# An antibody Fv against a bacterial glutaredoxin domain-containing protein

Target sequence: MTRGVDEIYVAKGKKAVHLDLKASRPGKAELLALLLGPTGGLRAPTLRVGRTLLVGFNEEAYAKILK

Starting Fv: VH: EVQLVESGGGLVQPGGSLRLSCAASGFSISGGGIHWVRQAPGKGLEWVAEFMIPVGIIYYADSVKGRFTISADTSKNTAYLQMNSLRAEDTAVYYCAREARYTIGGKPTYPILYWGQGTLVTVSS VL: DIQMTQSPSSLSASVGDRVTITCRASQSIRSELAWYQQKPGKAPKLLIYSASTLQSGVPSRFSGSRSGTDFTLTISSLQPEDFATYYCQQYYTSPWTFGQGTKVEIK

In silico complex, binder last:
């Protein structure tokens, strides 16, 4: 059973984009373009912490979510 | 040949529960999104839920939020819709549907393309 | 939520007529608009996606267009097999929403 995700932090260059899925609903194609790699799978690395998804490595986002 | 087969519909009393199944063949459900869409007798189409399986994102229509749960078992290539606290207005044919993965001008687009035959849920005293 | 206002709710036309069905989105959906055909007792069938791209296997008499948030499905020469109900649907963002449908009857 897969639980849903409430928020996502996406690495985009040197910055992280924060998506709050409960507050706003981005366009689906736009959302997936941020999350998926060339093969159609989640970009690496990807870490799920509870209902938060960390996509791509971003030091600031990891520090914030992991402490 | 892509195929979706729904099952689990039937007659149930208000307040009851049913679990619908959507067995997929010809593709892996783990590779994209699965939808449930319903149609009350003589009425139009109503989107119910979406599970973007690769990314773990789930959305529900407000009319079913808190009562319905979409899930998937990728080892059985099957999606589910658990329906609790059923009401008369939930009476409908329930379709399982799969989005396409198309590209237009280098940009992906995901219209619903494949539909099952539907399974009828009747909620009546 | 994005509302899709579809018109007309029904129409009657003769074989060979040009038929136009419209949908208006309550806000921008880009071109993420699909048209479906549904015959009684059957699942919907995709006709048009991305507002104007014809799905494989769909006759070329069907076409779609977009002007801003206004979308149009056109059947250039109505055929007897086109008797059906037509739905527009936005698939830009959840919740995905359908128009209320247009029932096309052949005179």
């Amino acid at each position: 059973m897969t639980r849903g995700v409430d928020e996502i932090y996406v690495a985009k260059g040197k910055k992280a984009v924060h998506l709050d899925l409960k507050a706003s609903r981005p366009g689906k194609a736009e959302l997936l373009a941020l999350l998926l790699g060339p093969t159609g799978g989640l970009r690496a690395p990807t870490l799920r912490v509870g209902r938060t998804l960390l996509v791509g490595f971003n030091e600031e986002a990891y520090a914030k979510i992991l402490k | 040949e892509v195929q979706l087969v729904e099952s689990g519909g039937g007659l149930v009393q208000p307040g009851g529960s049913l679990r619908l199944s959507c067995a997929a063949s010809g593709f892996s459900i783990s590779g994209g999104g699965i939808h449930w869409v319903r149609q009350a007798p003589g009425k139009g189409l109503e989107w119910v839920a979406e599970f973007m399986i690769p990314v773990g994102i789930i959305y529900y229509a407000d009319s079913v939020k808190g009562r319905f749960t979409i899930s998937a078992d990728t080892s059985k290539n099957t999606a589910y819709l658990q329906m609790n606290s059923l009401r008369a207005e939930d009476t409908a044919v329930y379709y399982c549907a799969r989005e396409a993965r198309y590209t237009i001008g280098g940009k992906p687009t995901y219209p619903i393309l494949y539909w099952g035959q539907g399974t009828l849920v009747t909620v009546s005293s | 939520d994005i509302q899709m206002t579809q018109s007309p709710s029904s129409l009657s036309a003769s074989v060979g007529d040009r038929v136009t069905i419209t949908c208006r989105a309550s806000q921008s959906i880009r071109s993420e608009l699909a048209w479906y055909q549904q015959k009684p007792g059957k699942a919907p069938k995709l006709l048009i996606y991305s507002a104007s791209t014809l799905q494989s296997g769909v006759p070329s008499r069907f076409s779609g267009s977009r002007s801003g948030t206004d979308f149009t499905l056109t059947i250039s020469s109505l055929q007897p097999e086109d008797f059906a109900t037509y739905y527009c649907q936005q698939y830009y963002t959840s919740p995905w929403t359908f128009g209320q449908g247009t029932k096309v009857e052949i005179k």

The site on this glutaredoxin domain-containing protein had two parts. One was a charged loop and helix running from target Arg25 to Glu30, met by the light chain and several heavy-chain side chains. The other was a hydrophobic patch, including target Leu21, Leu31, Leu32, Leu35 and Leu42, covered by CDR-H2.

Numbering is sequential along each chain. Antibody residues are labelled heavy or light, and residues with neither label belong to the target. All structures and binding outcomes here were computed, not measured.

## Round 1: heavy Glu99→Asp / light Thr93→Val

Heavy Glu99 formed a salt bridge with Lys28, and light Thr93 hydrogen-bonded to the backbone of Arg25 and Pro26. Swapping them for aspartate and valine seemed to hurt predicted binding badly, and the starting design remained the current lead.

The variant could not be placed reliably on the target. Shortening an acid while removing a hydroxyl may have cost this interface too much polar contact, but neither swap was tested alone.

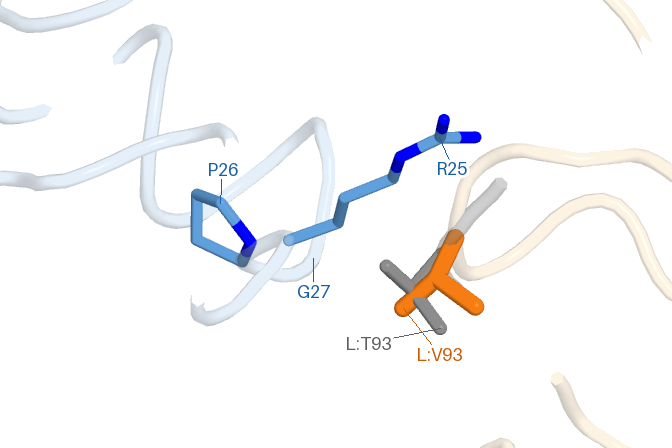
Light Thr93→Val beside target Arg25, Pro26 and Gly27, with the old side chain gray, the new one orange and the target residues blue. Each close-up shows one of several predicted models, with close polar atoms joined by dashes; only those that persist from model to model count as bonds in the text.

## Round 2: heavy His35→Tyr / heavy Gly56→Ile / light Ser94→Tyr / light Pro95→Gln

Heavy His35 grazed Lys28, and heavy Gly56 shared a backbone hydrogen bond with Val5. Light Ser94 bonded through its backbone to Arg25, which light Pro95 only brushed. Together the four swaps gave a looser predicted binder and were dropped.

Locally they looked attractive: heavy Tyr35 hydrogen-bonded to Lys28, light Tyr94 did so to Arg25, and heavy Ile56 kept its bond while reaching Leu53. However, CDR-H2 lost packing against Leu21 and Leu35, and light Tyr92 lost its hydrogen bond to Glu30. The added bulk probably displaced contacts worth more than those it made.

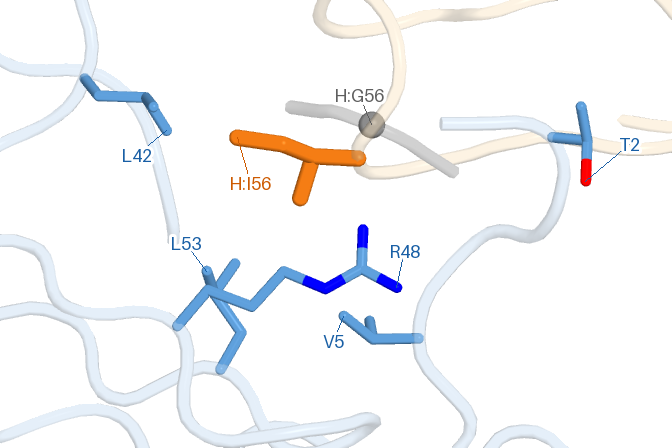
Heavy Gly56→Ile with target Val5, Leu42 and Leu53.

## Round 3: heavy Glu99→Tyr / light Ser94→Asn

Heavy Glu99 was one of two acids pairing with Lys28, and light Ser94 held Arg25 through its backbone. Once tyrosine and asparagine went in, the modelled binder became much weaker, and the current lead stood.

No convincing binding mode emerged. Replacing a lysine's charge partner with a large neutral ring was a plausible cause, though the asparagine may have contributed.

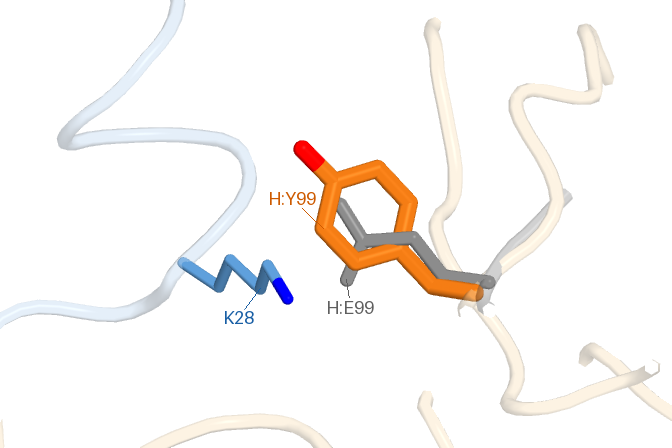
Heavy Glu99→Tyr beside target Lys28.

## Round 4: heavy Phe51→Met / heavy Met52→Arg

Heavy Phe51 had no consistent target contact, while heavy Met52 lay against Lys28 and Leu31. This pair of swaps sharply decreased predicted affinity and was discarded.

The docking was too uncertain to read. Arginine would have put a positive charge beside a lysine and a leucine, which made it the likelier culprit.

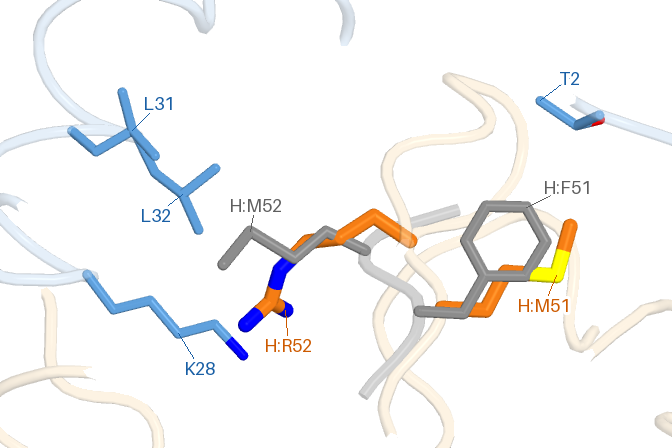
Heavy Phe51→Met / heavy Met52→Arg, overlaid on the earlier pose, with target Thr2, Lys28, Leu31 and Leu32.

## Round 5: heavy Val55→Phe / light Ser94→Ala

Heavy Val55 sat among Leu32, Leu35 and Leu42, and light Ser94 offered its backbone to Arg25. Phenylalanine and alanine seemed to help predicted binding, and this variant became the current lead.

The ring kept all three leucines and added Leu36 and Leu53, while alanine preserved the backbone bond. Elsewhere, heavy Thr69 met Thr2 and light Thr93 lost its bond to Pro26. Fuller coverage of the leucine patch was the natural explanation, although the two swaps were not separated.

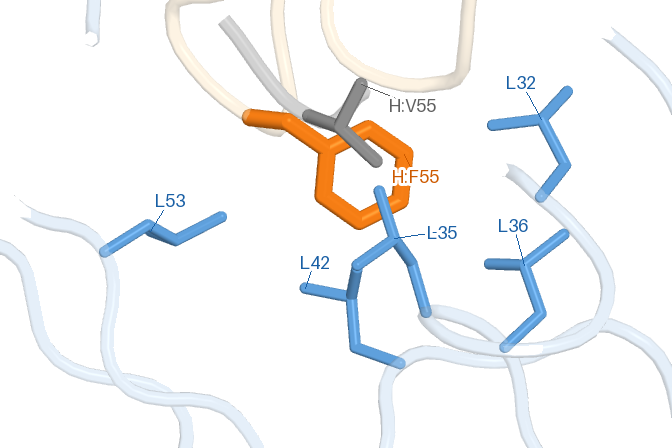
Heavy Val55→Phe among target Leu32, Leu35, Leu36, Leu42 and Leu53.

## Round 6: light Trp96→Tyr

Light Trp96 rested against Lys28. Tyrosine was predicted to make a tighter binder, and it joined the current lead.

The smaller ring only skimmed Lys28, but light Thr93 gained hydrogen bonds to the backbone of Arg25 and Pro26. Removing bulk may have let CDR-L3 settle more closely against the target loop.

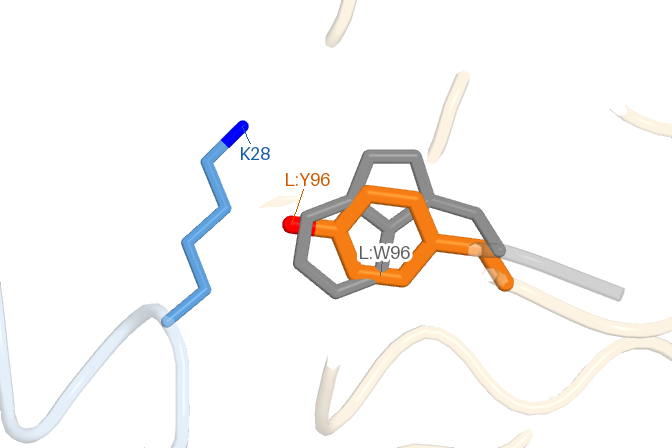
Light Trp96→Tyr beside target Lys28.

## Round 7: heavy Ile57→Ala / light Tyr91→Phe

Heavy Ile57 leaned on Leu21, and light Tyr91 made only glancing contact with Lys28. With both trimmed, the Fv became a far weaker binder in the prediction, so neither swap was kept.

Heavy Ala57 scarcely reached Leu21, light Phe91 stayed marginal, and light Tyr92 stopped packing against Glu30. New contacts with Met1 and Thr2 evidently did not compensate. A gap left in the hydrophobic patch was one likely cost.

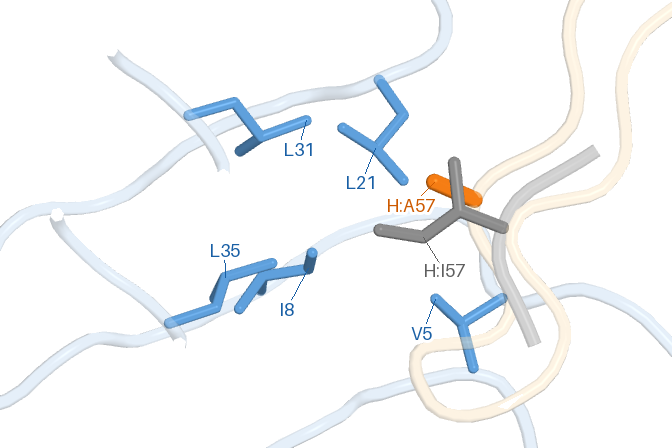
Heavy Ile57→Ala with target Ile8, Leu21 and Leu31.

## Round 8: heavy Pro54→Lys

Heavy Pro54 just brushed Leu42. Lysine did not appreciably alter computed affinity, and the current lead was retained.

The lysine packed against Leu42, presumably through its aliphatic stem, while heavy Met52 lost contact with Lys28 and Leu31. The gain and loss may have cancelled.

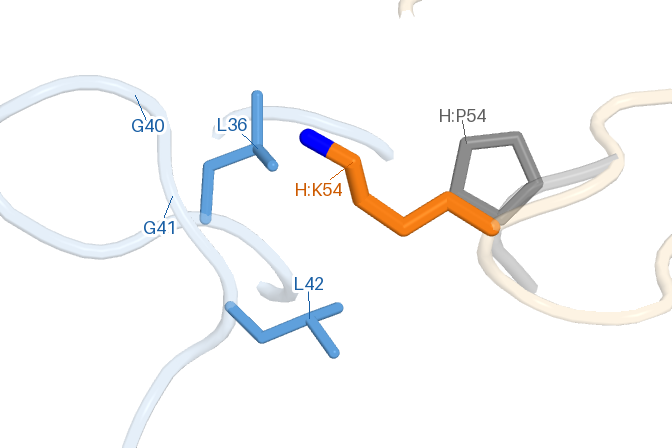
Heavy Pro54→Lys near target Leu36, Gly40, Gly41 and Leu42.

## Round 9: heavy Phe55→Thr / heavy Arg101→Ile / light Arg30→His / light Tyr96→Lys

Heavy Phe55 covered five leucines, and light Arg30 formed a salt bridge with target Glu30. Heavy Arg101 and light Tyr96 lightly touched Gly40 and Lys28, respectively. The set seemed to hurt modelled binding severely and was rejected.

Heavy Thr55 held only Leu35 and Leu42, and the neighbouring backbone bond to Val5 disappeared. Light His30 lost the salt bridge, light Lys96 brought a like charge near Lys28, and heavy Ile101 made no lasting contact. Poorer packing and poorer electrostatics probably both counted.

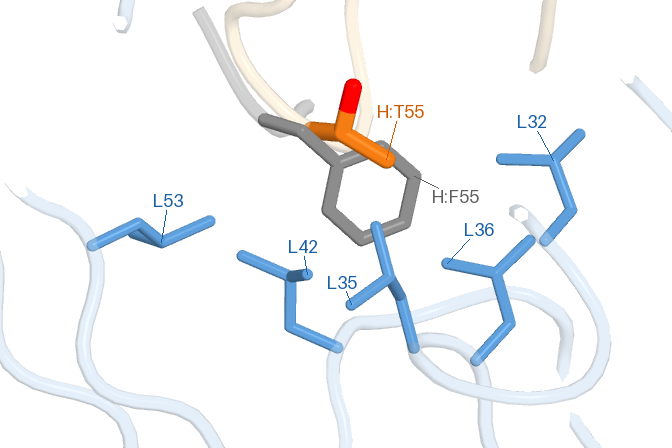
Heavy Phe55→Thr among target Leu32, Leu35, Leu36, Leu42 and Leu53.

## Round 10: heavy Pro54→Lys / heavy Glu99→Asp / heavy Leu113→Gly / light Thr93→Val

Heavy Pro54 grazed Leu42, heavy Glu99 paired with Lys28, and heavy Leu113 had no regular target partner. Light Thr93 bonded to the backbone of Arg25 and Pro26. The combination was predicted to bind more tightly, and all four swaps entered the current lead.

Heavy Asp99 kept the salt bridge, and light Val93 traded hydrogen bonds for packing against Arg25. Heavy Lys54 again met Leu42 as heavy Met52 lost its contacts, and heavy Gly113 stayed off the target.

These contacts did not really explain the gain. Two of the swaps had fared badly together in round 1, and another had been neutral alone. The glycine may have reshaped the base of CDR-H3, or the swaps from rounds 5 and 6 may have changed what the interface tolerated.

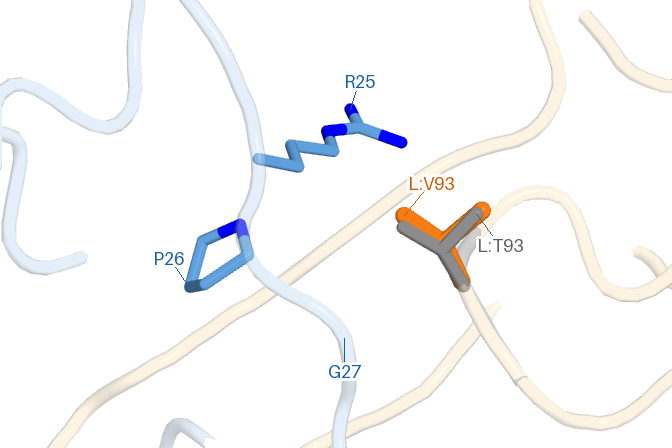
Light Thr93→Val with target Arg25, Pro26 and Gly27.

## Round 11: heavy Glu50→Asn

Heavy Glu50 supplied the other salt bridge to Lys28. Once asparagine replaced it, predicted binding became far weaker, and the glutamate stayed.

No dependable complex was found. As a lone swap, this was the clearest hint that Lys28 needed this acid, although asparagine gave up reach as well as charge.

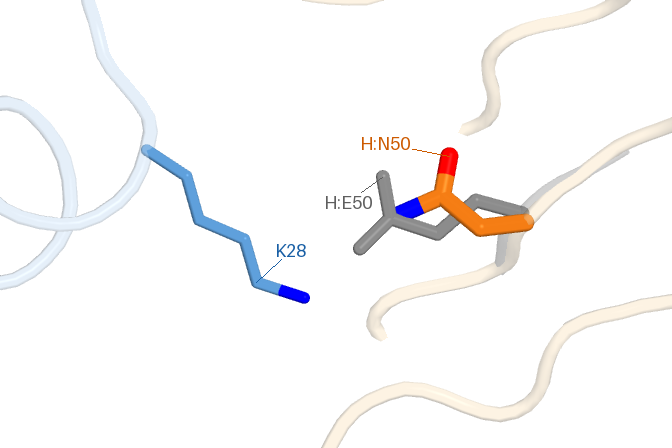
Heavy Glu50→Asn, overlaid on the earlier pose, beside target Lys28.

## Round 12: heavy Pro108→Ser / light Tyr92→Leu

Heavy Pro108 hardly reached Ala29. Light Tyr92 lay against Gly27 and Glu30, hydrogen-bonded to Glu30 and shared a backbone bond with Lys28. The swaps greatly decreased expected affinity and were set aside.

The Fv's position was unresolved. Leucine could supply neither the flat ring nor the hydroxyl, and losing proline may also have loosened CDR-H3.

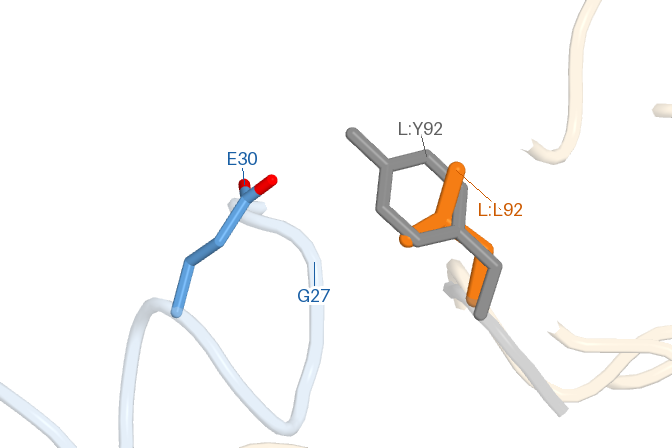
Light Tyr92→Leu, overlaid on the earlier pose, with target Gly27 and Glu30.

## Round 13: heavy Arg101→Pro

Heavy Arg101 made a passing contact with Gly40. Proline seemed not to matter for predicted binding and was not adopted.

Even that contact faded, which suggested that the arginine had contributed little.

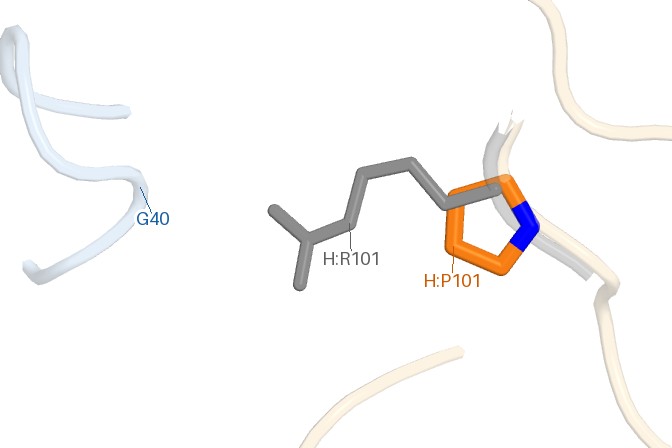
Heavy Arg101→Pro near target Gly40.

## Round 14: heavy Phe55→Arg / heavy Tyr110→Phe

Heavy Phe55 filled the leucine patch, and heavy Tyr110 lay along Lys28, Ala29 and Leu32. Arginine and phenylalanine made a much looser modelled binder, leaving the current lead in place.

The Fv docked differently, with heavy Arg55 against Lys67 and bonded to its backbone, and heavy Phe110 against Ile65 and Lys67. The cost of burying a charge among leucines probably disfavored the original site, though the lost hydroxyl could also have mattered.

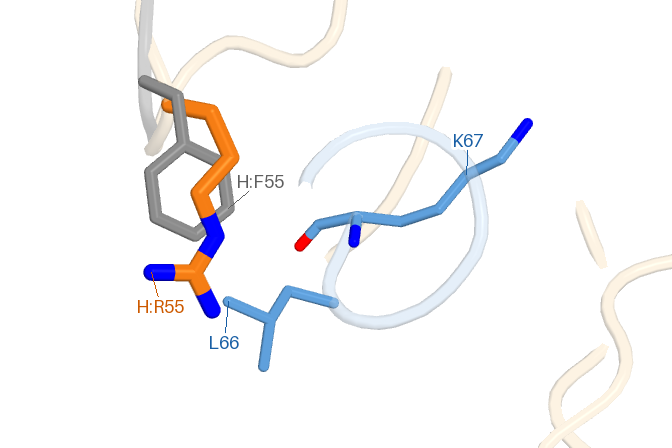
Heavy Phe55→Arg, with the old binder overlaid on the new pose, near target Leu66 and Lys67.

## Round 15: heavy Gly33→Ser / heavy Ile57→Trp / heavy Tyr110→His / light Val93→Ala

Heavy Gly33 skimmed Lys28, heavy Ile57 contacted Leu21, heavy Tyr110 covered the helix around Ala29, and light Val93 rested on Arg25. With these swaps, computed binding became much weaker, and none was carried forward.

There was no trustworthy pose to inspect. Tryptophan may have overfilled its space while histidine and alanine reduced packing, but the effects could not be separated.

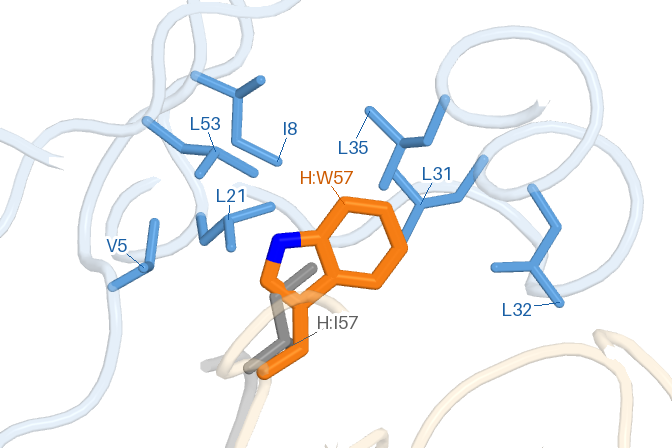
Heavy Ile57→Trp, overlaid on the earlier pose, among target Ile8, Leu21, Leu31 and Leu35.

## Round 16: heavy Tyr110→Leu / light Val93→Leu

Heavy Tyr110 contacted Lys28, Ala29 and Leu32, and light Val93 contacted Arg25. Leucine at both positions steeply decreased predicted affinity, and the current lead held.

This variant had no well-defined placement either. A branched side chain may have covered the helix less well than a ring, or light Leu93 may have crowded the target loop.

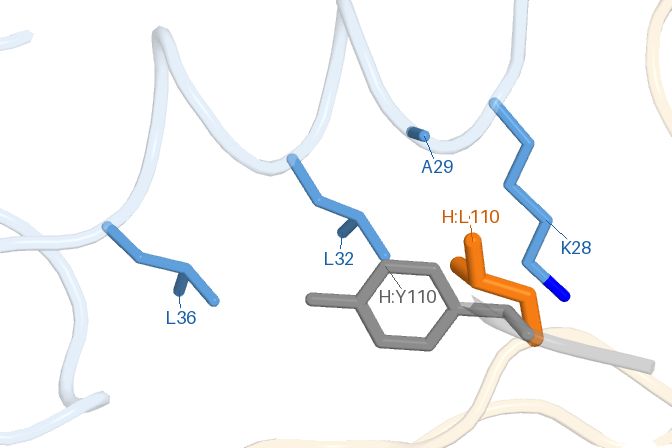
Heavy Tyr110→Leu with target Lys28, Ala29, Leu32 and Leu36.

## The final design

The best design came from round 10 and was predicted to bind far better than the start. It carried heavy Pro54→Lys / Val55→Phe / Glu99→Asp / Leu113→Gly and light Thr93→Val / Ser94→Ala / Trp96→Tyr.

Final sequence: VH: EVQLVESGGGLVQPGGSLRLSCAASGFSISGGGIHWVRQAPGKGLEWVAEFMIKFGIIYYADSVKGRFTISADTSKNTAYLQMNSLRAEDTAVYYCARDARYTIGGKPTYPIGYWGQGTLVTVSS VL: DIQMTQSPSSLSASVGDRVTITCRASQSIRSELAWYQQKPGKAPKLLIYSASTLQSGVPSRFSGSRSGTDFTLTISSLQPEDFATYYCQQYYVAPYTFGQGTKVEIK

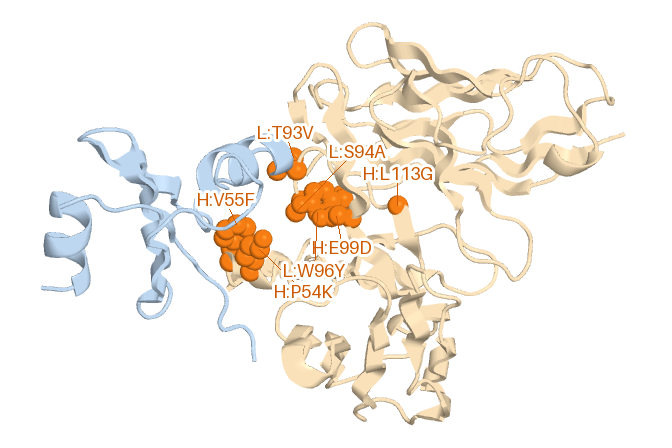
The final complex, with the target pale blue, the Fv pale orange and side chains that differ from the start as orange spheres.

## What this target wanted

The predictions favored two acids around Lys28: glutamate at heavy 50 and, depending on context, glutamate or aspartate at heavy 99. On the leucine patch they favored a large hydrophobic side chain at heavy 55 and a medium one at heavy 57, with the backbone of heavy 56 bonded to Val5.

Every lead kept light Tyr92 and heavy Tyr110 against the helix, and light Arg30 opposite target Glu30, though none was tested alone. Tyrosine was preferred to tryptophan at light 96, and compact residues sat well at light 93 and 94. Heavy 54 and 101 each tolerated a very different side chain.

The predictions disfavored variants that removed an acid from Lys28, added positive charge beside it, made heavy 55 polar or crowded the loops. Preserving the charge pairs and hydrophobic packing together appeared to matter more than adding contacts.